Designing a minibinder for a Dyella solisilvae DUF3077 protein

The target is a DUF3077 domain-containing protein from the bacterium Dyella solisilvae.

Target sequence: MQTERTHPVSHALVVARACAELALEAETEGSFARPLAASLSVAASDAAGRLKAFLSTHGDTISPDLVHRSFQAQSDLAAIAQFAGLVLTYTSTPRDGSYLAKIVRHTANHAVECLSRVEEVCNL

The site is mostly helical. One stretch of the target presents Ser75, Asp76, Ala79, Gln82, Phe83, Leu86 and Thr89, a loop carries Tyr90 and Thr91, and the following stretch presents Asp96, Tyr99, Leu100, Lys102, Ile103, His106 and Thr107. The binder is a 93-residue minibinder that meets this surface with its helices 3 and 4.

Starting binder: MKKFLKKLLKKVKKLKPKEIKKEIRDFAKEAKKIVKELSSQDVQDIMLFLVDVIRYLQERIKKTDDPEEKKIMEETIDESLQDIADLFDLKSG

Modelled complex:
């Protein structure tokens, strides 16, 4: 069975936007629910992995600037996975979850900025 | 910076809980003093190092019977999370 897959940059952009939006919601609520954190951690890790594979195999098909921006976004997504993942292993107060959500939101917004530029230039 | 932090994590893993607490506290204090001079990537790397310390201590607590050592490691985990928040706020402000 043949399945069309979204370009790794476009996929990562969708994930980064979702992370930013949902982390803002968690931040506003003053807590970071564990099911949400788990979903964001898994999605961010997967998106980072797909972006890494793309850069490894097709990085020479885009300009050095776009490679750099894609690498920055990959790094951001990997970091999001780690920050959201702390919610799963850390049993502290809801306020600590809110801080982690704030960090995830800002990191995700930076990834969105990087990936939006790559998507625009590459007409994805 | 990543190379330095990897070496520091290896050192932390060989230390006793009381020594870990002092080492991380001293490191975080120095990082906060120079945070405005550090690049955004360096600050992120430091924050991720503290994540690694927290995860390591959580695992080590499971293997520790001594209540005092557990308490010290739990305190270090809480301090490290606060250090992550502090570094983020200092760099962003």

All structures here are computed rather than measured, so read every effect on binding as a prediction. Each mutant of the binder is made from the running best, initially the starting design, and compared with it.

Problem: What does Asp78Leu, in helix 4, do to the design?

Solution: It is expected to reduce affinity greatly. The binder's Asp78 hydrogen-bonds to target Tyr90, whereas leucine can only rest against that residue. The tyrosine hydroxyl probably needs a polar partner, for which nonpolar contact is a poor substitute.

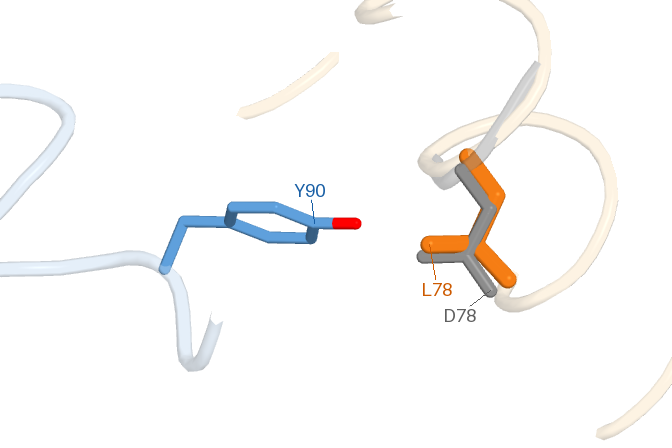
Asp78Leu beside target Tyr90, with the old side chain in gray, the new one in orange and the target residue in blue. Throughout, dashed lines are the polar contacts of just the one model drawn; the text counts only contacts that most of the models share.

Problem: How do Gln44Lys, Met47Leu and Arg55Asp fare together in helix 3?

Solution: The mutant is far inferior by the score. Beforehand, the binder's Gln44 touches target Ala79, its Met47 lies against target Phe83 and Ile103, and its Arg55 hydrogen-bonds to target Gln82. The mutant cannot be placed reliably on the target, and the effects of altered charge and altered shape cannot be separated.

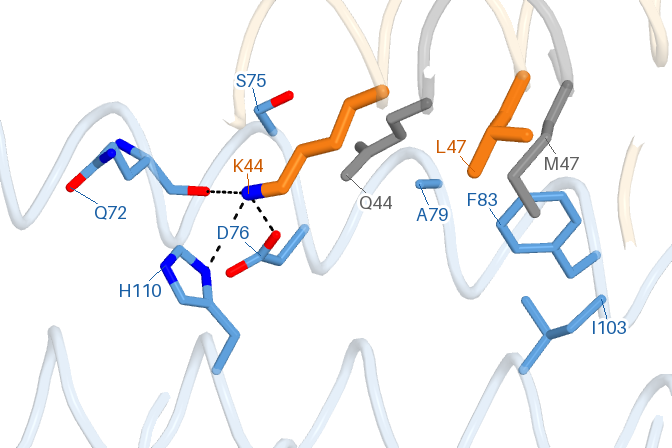
Gln44Lys and Met47Leu among target residues including Asp76, Ala79, Phe83 and Ile103.

Problem: What follows from Gln44Leu, in helix 3?

Solution: The modelled interface deteriorates. Leucine keeps glutamine's contact with target Ala79 and adds one with Phe83, so the contacts do not explain the loss. The position may prefer a neutral polar side chain.

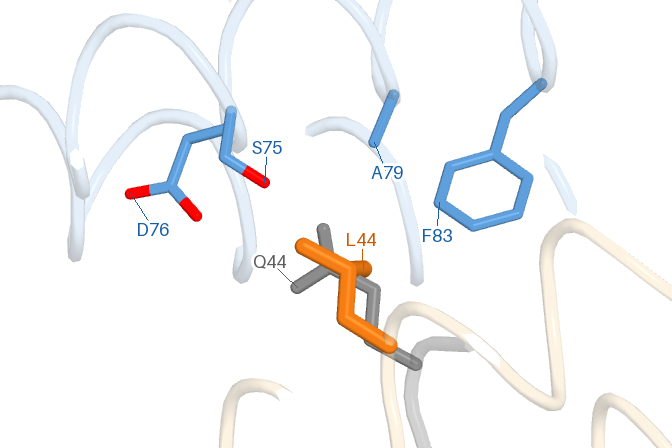
Gln44Leu with target Ser75, Asp76, Ala79 and Phe83.

Problem: What is the effect of Met47Phe, in helix 3?

Solution: Affinity is expected to be sharply reduced. Methionine fits against target Phe83 and Ile103, but with phenylalanine no dependable binding arrangement emerges. Both are hydrophobic, which suggests that a rigid ring cannot follow the contour as a flexible chain does.

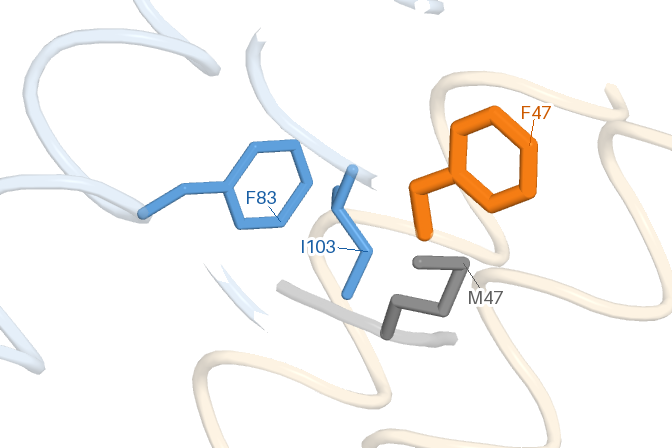
Met47Phe with target Phe83 and Ile103.

Problem: What happens when Leu48Tyr and Gln58Met in helix 3 join Ala85Tyr in helix 4?

Solution: The modelled interface deteriorates severely. The original leucine lies against target Ala79, Gln82 and Phe83, the glutamine hydrogen-bonds to target Thr89, and the alanine touches target Tyr99. The mutant's position on the target is uncertain. Two added rings could crowd the interface, but no single mutation can be blamed.

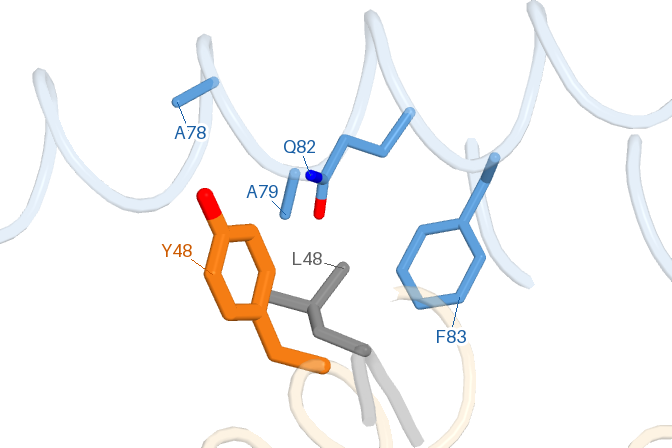
Leu48Tyr with target Ala78, Ala79, Gln82 and Phe83.

Problem: How does a helix 4 mutant carrying Asp78Phe, Leu81Ala and Phe88Leu compare?

Solution: By the score it is far inferior, and it yields no trustworthy complex. It removes the aspartate that bonds to target Tyr90, shortens the leucine touching target Tyr90 and Asp96, and replaces the ring lying on target Lys102, Ile103 and His106. Any of these losses could contribute.

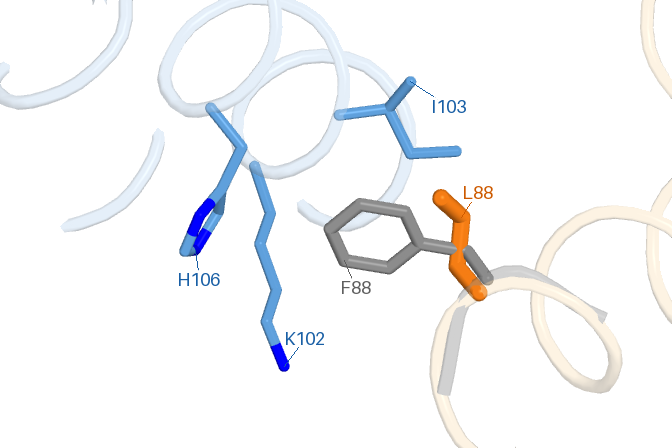
Phe88Leu, overlaid on the earlier design's pose, with target Lys102, Ile103 and His106.

Problem: What does Ser92Tyr do at the end of helix 4?

Solution: It is expected to enhance affinity greatly. Serine has no consistent contact with the target, whereas tyrosine reaches target His106. Aromatic rings pack well against histidine, and this pairing probably extends the interface. The mutant becomes the running best.

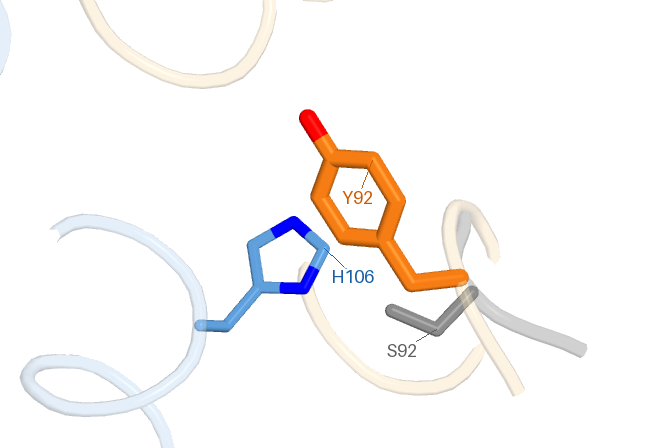
Ser92Tyr with target His106.

Problem: How does Met47Trp, in helix 3, affect the design?

Solution: The modelled interface deteriorates badly. Tryptophan retains methionine's contacts with target Phe83 and Ile103 and also reaches His106, so contacts alone do not account for the result. Together with Met47Phe, it suggests that bulky rings fit poorly here, even when they touch more of the target.

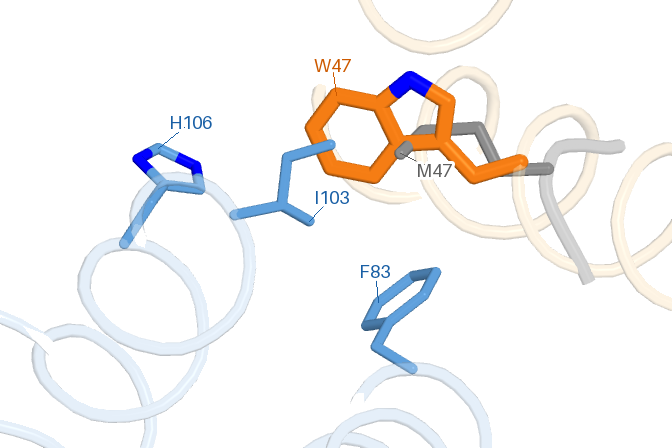
Met47Trp with target Phe83, Ile103 and His106.

Problem: What comes of Leu81Met, in helix 4?

Solution: The modelled interface improves. Leucine touches target Tyr90 and Asp96, while methionine keeps Tyr90 and exchanges Asp96 for target Leu100. The longer, unbranched chain appears to find a hydrophobic neighbor that suits it better than a charged one. Met81 joins Tyr92 in the running best.

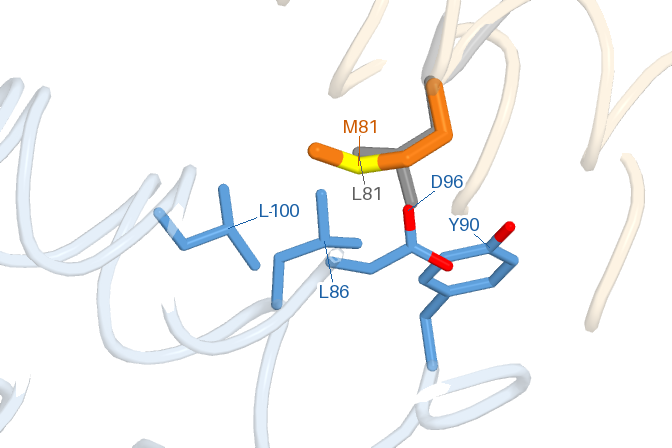
Leu81Met with target Leu86, Tyr90, Asp96 and Leu100.

Problem: What is the result of Tyr92Trp, at the end of helix 4?

Solution: Predicted affinity is essentially unchanged. Either ring rests on target His106, although the mutant loses a hydrogen bond that the running best makes between binder Gln44 and target Asp76. The larger ring seems to offer no net advantage, and tyrosine stays.

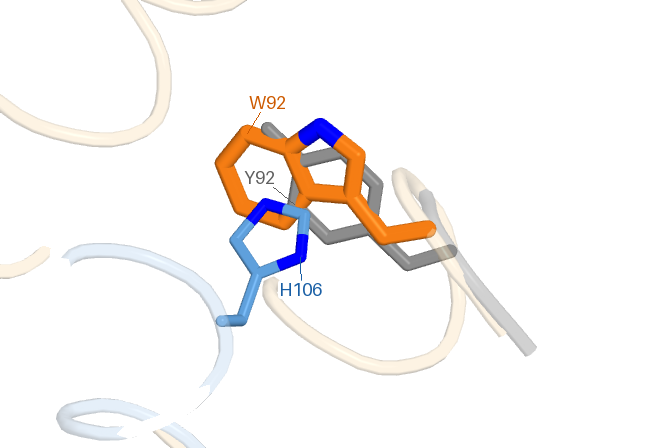
Tyr92Trp with target His106.

Problem: How do Ile77Val, Met81Trp and Tyr92Thr perform together in helix 4?

Solution: This mutant is inferior by the score. Valine still touches target Tyr90, and threonine still touches target His106. Tryptophan adds target Leu86, Asp96 and Tyr99 to methionine's contacts and hydrogen-bonds to Asp96. However, binder Gln44 loses its bond to target Asp76, and binder Asp89 loses its packing against target Tyr99 and its salt bridge to Lys102. These losses, along with the missing ring at position 92, may outweigh the gains.

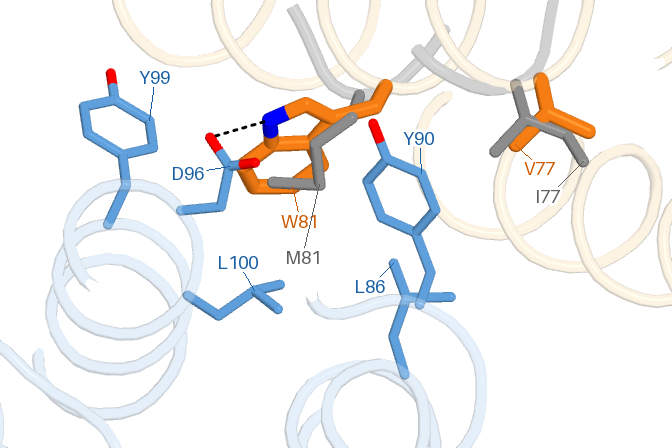
Met81Trp and Ile77Val with target Leu86, Tyr90, Asp96, Tyr99 and Leu100.

Problem: What happens with Gln41Tyr in helix 3 plus Ile77Trp and Asp89Phe in helix 4?

Solution: The combination is expected to reduce affinity greatly. Position 41 goes from grazing target Ser75 to lying against target Gln72, and position 77 stays on target Tyr90. Phenylalanine touches target Tyr99 and Lys102 but cannot reproduce aspartate's hydrogen bond to the former or salt bridge to the latter. Binder Gln58 also loses a hydrogen bond to target Thr89. Lost polar pairing is a plausible cause, though the mutations are not separated.

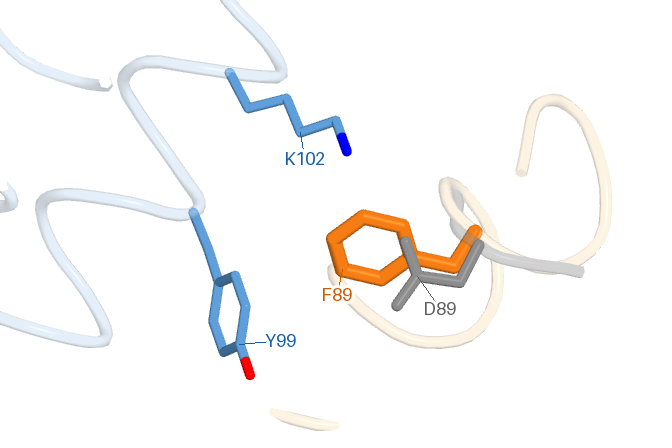
Asp89Phe with target Tyr99 and Lys102.

Problem: How does the design respond to Gln58Ser, in helix 3?

Solution: By the score it is about level, and glutamine is retained. Glutamine rests against target Thr89 and hydrogen-bonds to both its backbone and side chain, while the shorter serine hardly reaches it. Those bonds apparently add little, perhaps because water can satisfy the same groups.

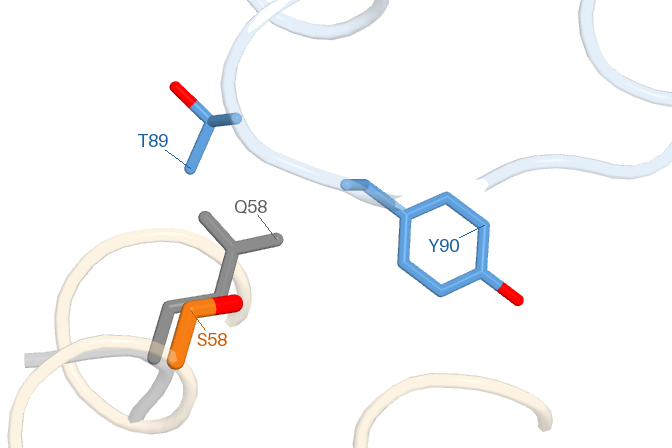
Gln58Ser with target Thr89 and Tyr90.

Problem: What does Ile54Trp do in helix 3?

Solution: A large reduction in affinity is expected. Isoleucine sits against target Leu86, and with tryptophan the binder has no convincing placement. The likely reason is that the double ring needs more room than this aliphatic contact allows.

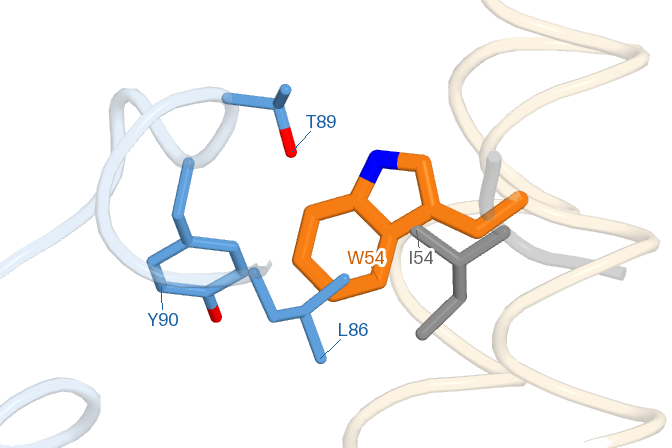
Ile54Trp with target Leu86, Thr89 and Tyr90.

Problem: How does Arg55Asn in helix 3 fare with Ala85Lys and Asp89Glu in helix 4?

Solution: The mutant is superior by the score. Position 55 trades a hydrogen bond to the backbone of target Gln82 for one to target Thr89, while binder Gln58 keeps only its bond to that threonine's backbone. Lysine preserves alanine's contact with target Tyr99 and adds a salt bridge to target Asp96. Glutamate, like aspartate, bonds to target Tyr99 and pairs with Lys102, though it no longer packs against the tyrosine. Better charge matching may explain the gain, but the credit belongs to the group, and all three mutations enter the running best.

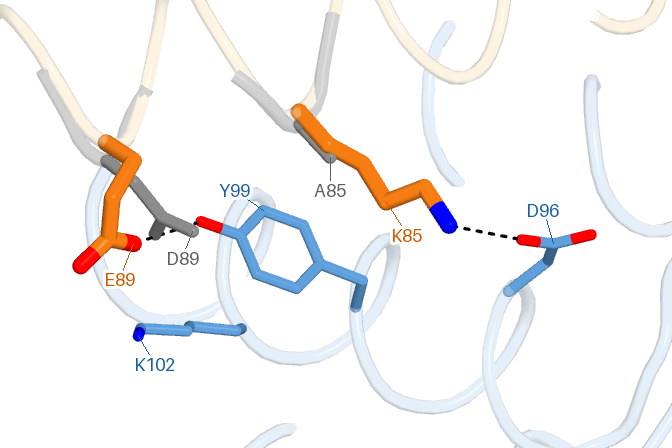
Asp89Glu and Ala85Lys with target Asp96, Tyr99 and Lys102.

Problem: What results from Asn55Lys and Gln58Leu in helix 3 with Phe88Asn in helix 4?

Solution: The modelled interface deteriorates sharply. Lysine bonds to target Gln82 instead of Thr89, and leucine replaces a bond to the backbone of target Thr89 with packing against Thr89 and Tyr90. Phenylalanine spans target Tyr99, Lys102, Ile103 and His106, of which asparagine reaches only Ile103. Binder Lys85 gains some contact with target Asp96. Losing the broad ring is probably costly, although the lost bonds may matter too.

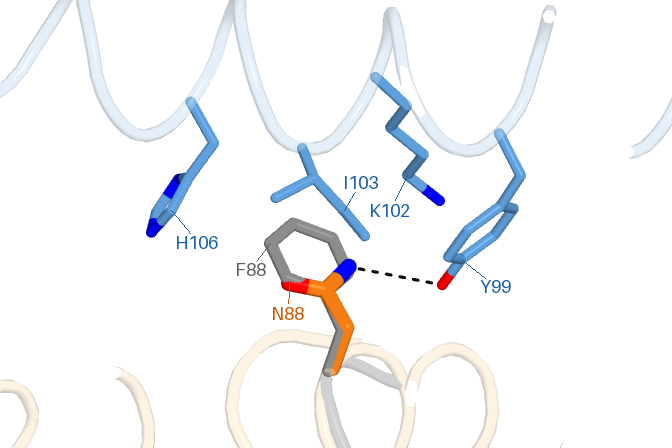
Phe88Asn with target Tyr99, Lys102, Ile103 and His106.

Problem: What is the combined effect of Ile77Phe, Met81Arg and Tyr92Gln in helix 4?

Solution: They are expected to reduce affinity greatly. In the running best, the isoleucine touches target Tyr90, the methionine target Tyr90 and Leu100, and the tyrosine target His106. The mutant's binding geometry is too uncertain to interpret. Putting a charge at a nonpolar contact and removing the ring beside the histidine are both possible causes.

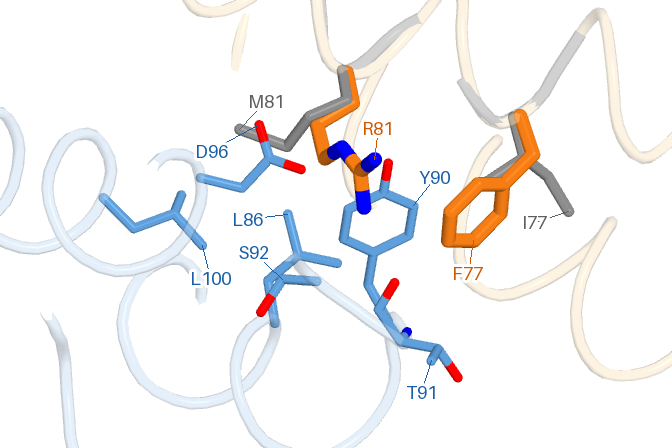
Met81Arg and Ile77Phe, overlaid on the earlier design's pose, with target residues including Leu86, Tyr90, Asp96 and Leu100.

Problem: How does Leu48His, in helix 3, compare with the running best?

Solution: It is far inferior by the score. Leucine contacts target Ala79, Gln82 and Phe83, but histidine keeps only Gln82. Binder Gln44 loses its bond to target Asp76 and binder Met47 leaves target Ile103, although binder Gln58 regains packing and a hydrogen bond with target Thr89. A polar ring seems to suit this largely nonpolar patch poorly and to unsettle its neighbors.

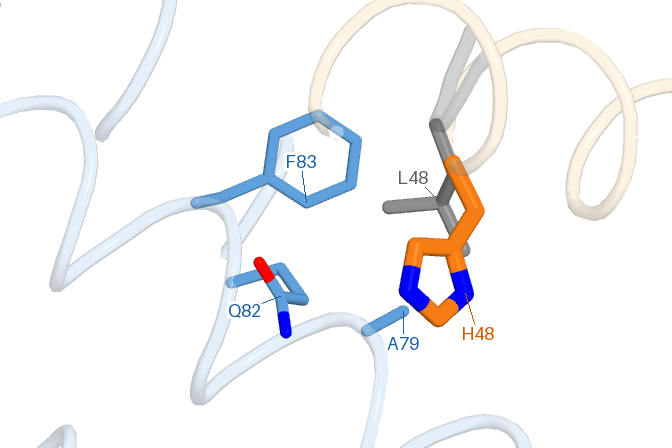
Leu48His with target Ala79, Gln82 and Phe83.

Problem: What happens when Asn55Met in helix 3 accompanies Met81Trp and Glu89Tyr in helix 4?

Solution: The modelled interface deteriorates severely, leaving no reliable picture of the complex. The mutations remove the asparagine that bonds to target Thr89, enlarge the side chain against target Tyr90 and Leu100, and replace the glutamate that pairs with target Tyr99 and Lys102. Added bulk and lost polar partners may both contribute.

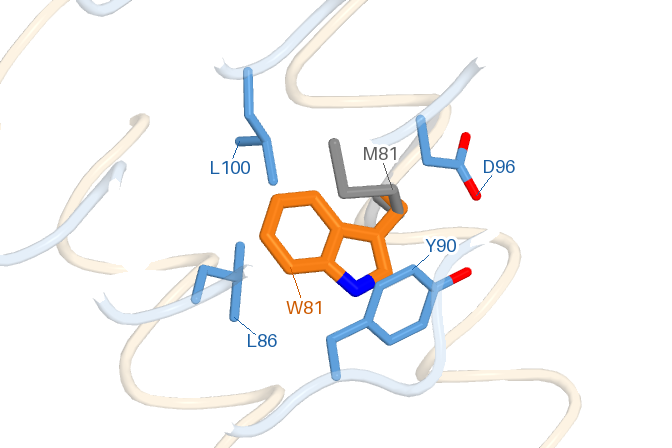
Met81Trp, overlaid on the earlier design's pose, with target Leu86, Tyr90, Asp96 and Leu100.

The overall best design carries Arg55Asn, Leu81Met, Ala85Lys, Asp89Glu and Ser92Tyr. It is far superior to the starting design by the score, and its interface is predicted with confidence.

Final binder: MKKFLKKLLKKVKKLKPKEIKKEIRDFAKEAKKIVKELSSQDVQDIMLFLVDVINYLQERIKKTDDPEEKKIMEETIDESMQDIKDLFELKYG

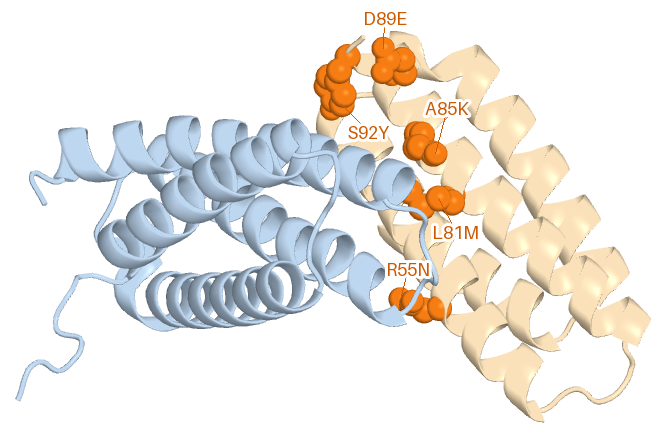
The whole final complex, with the target in pale blue, the binder in pale orange and the side chains that differ from the start as orange spheres.

On the binder's helix 3, the predictions favor moderately sized nonpolar side chains: Met47, Leu48, Val51 and Ile54 cover the target patch around Ala79, Phe83, Leu86 and Ile103, although Val51 is never varied. On helix 4, they favor a flexible Met81 reaching target Leu100 and an aromatic ring at position 92 against target His106, each supported by a single mutation. The binder's Phe88, with its broad contact, and Ile77, beside target Tyr90, also appear worth keeping, but are tested only in combinations.

Around this core, the predictions favor matched polar partners, pairing binder Asp78 with target Tyr90 and binder Gln44 with target Asp76. As a group, they also favor binder Asn55 for target Thr89, a positive charge at binder position 85 for target Asp96, and a negative charge at binder position 89 for target Lys102. Binder position 58 tolerates serine. The predictions argue against rings at binder positions 47, 48 and 54, and against trading polar partners for hydrophobic bulk, even when the new side chain touches more of the target.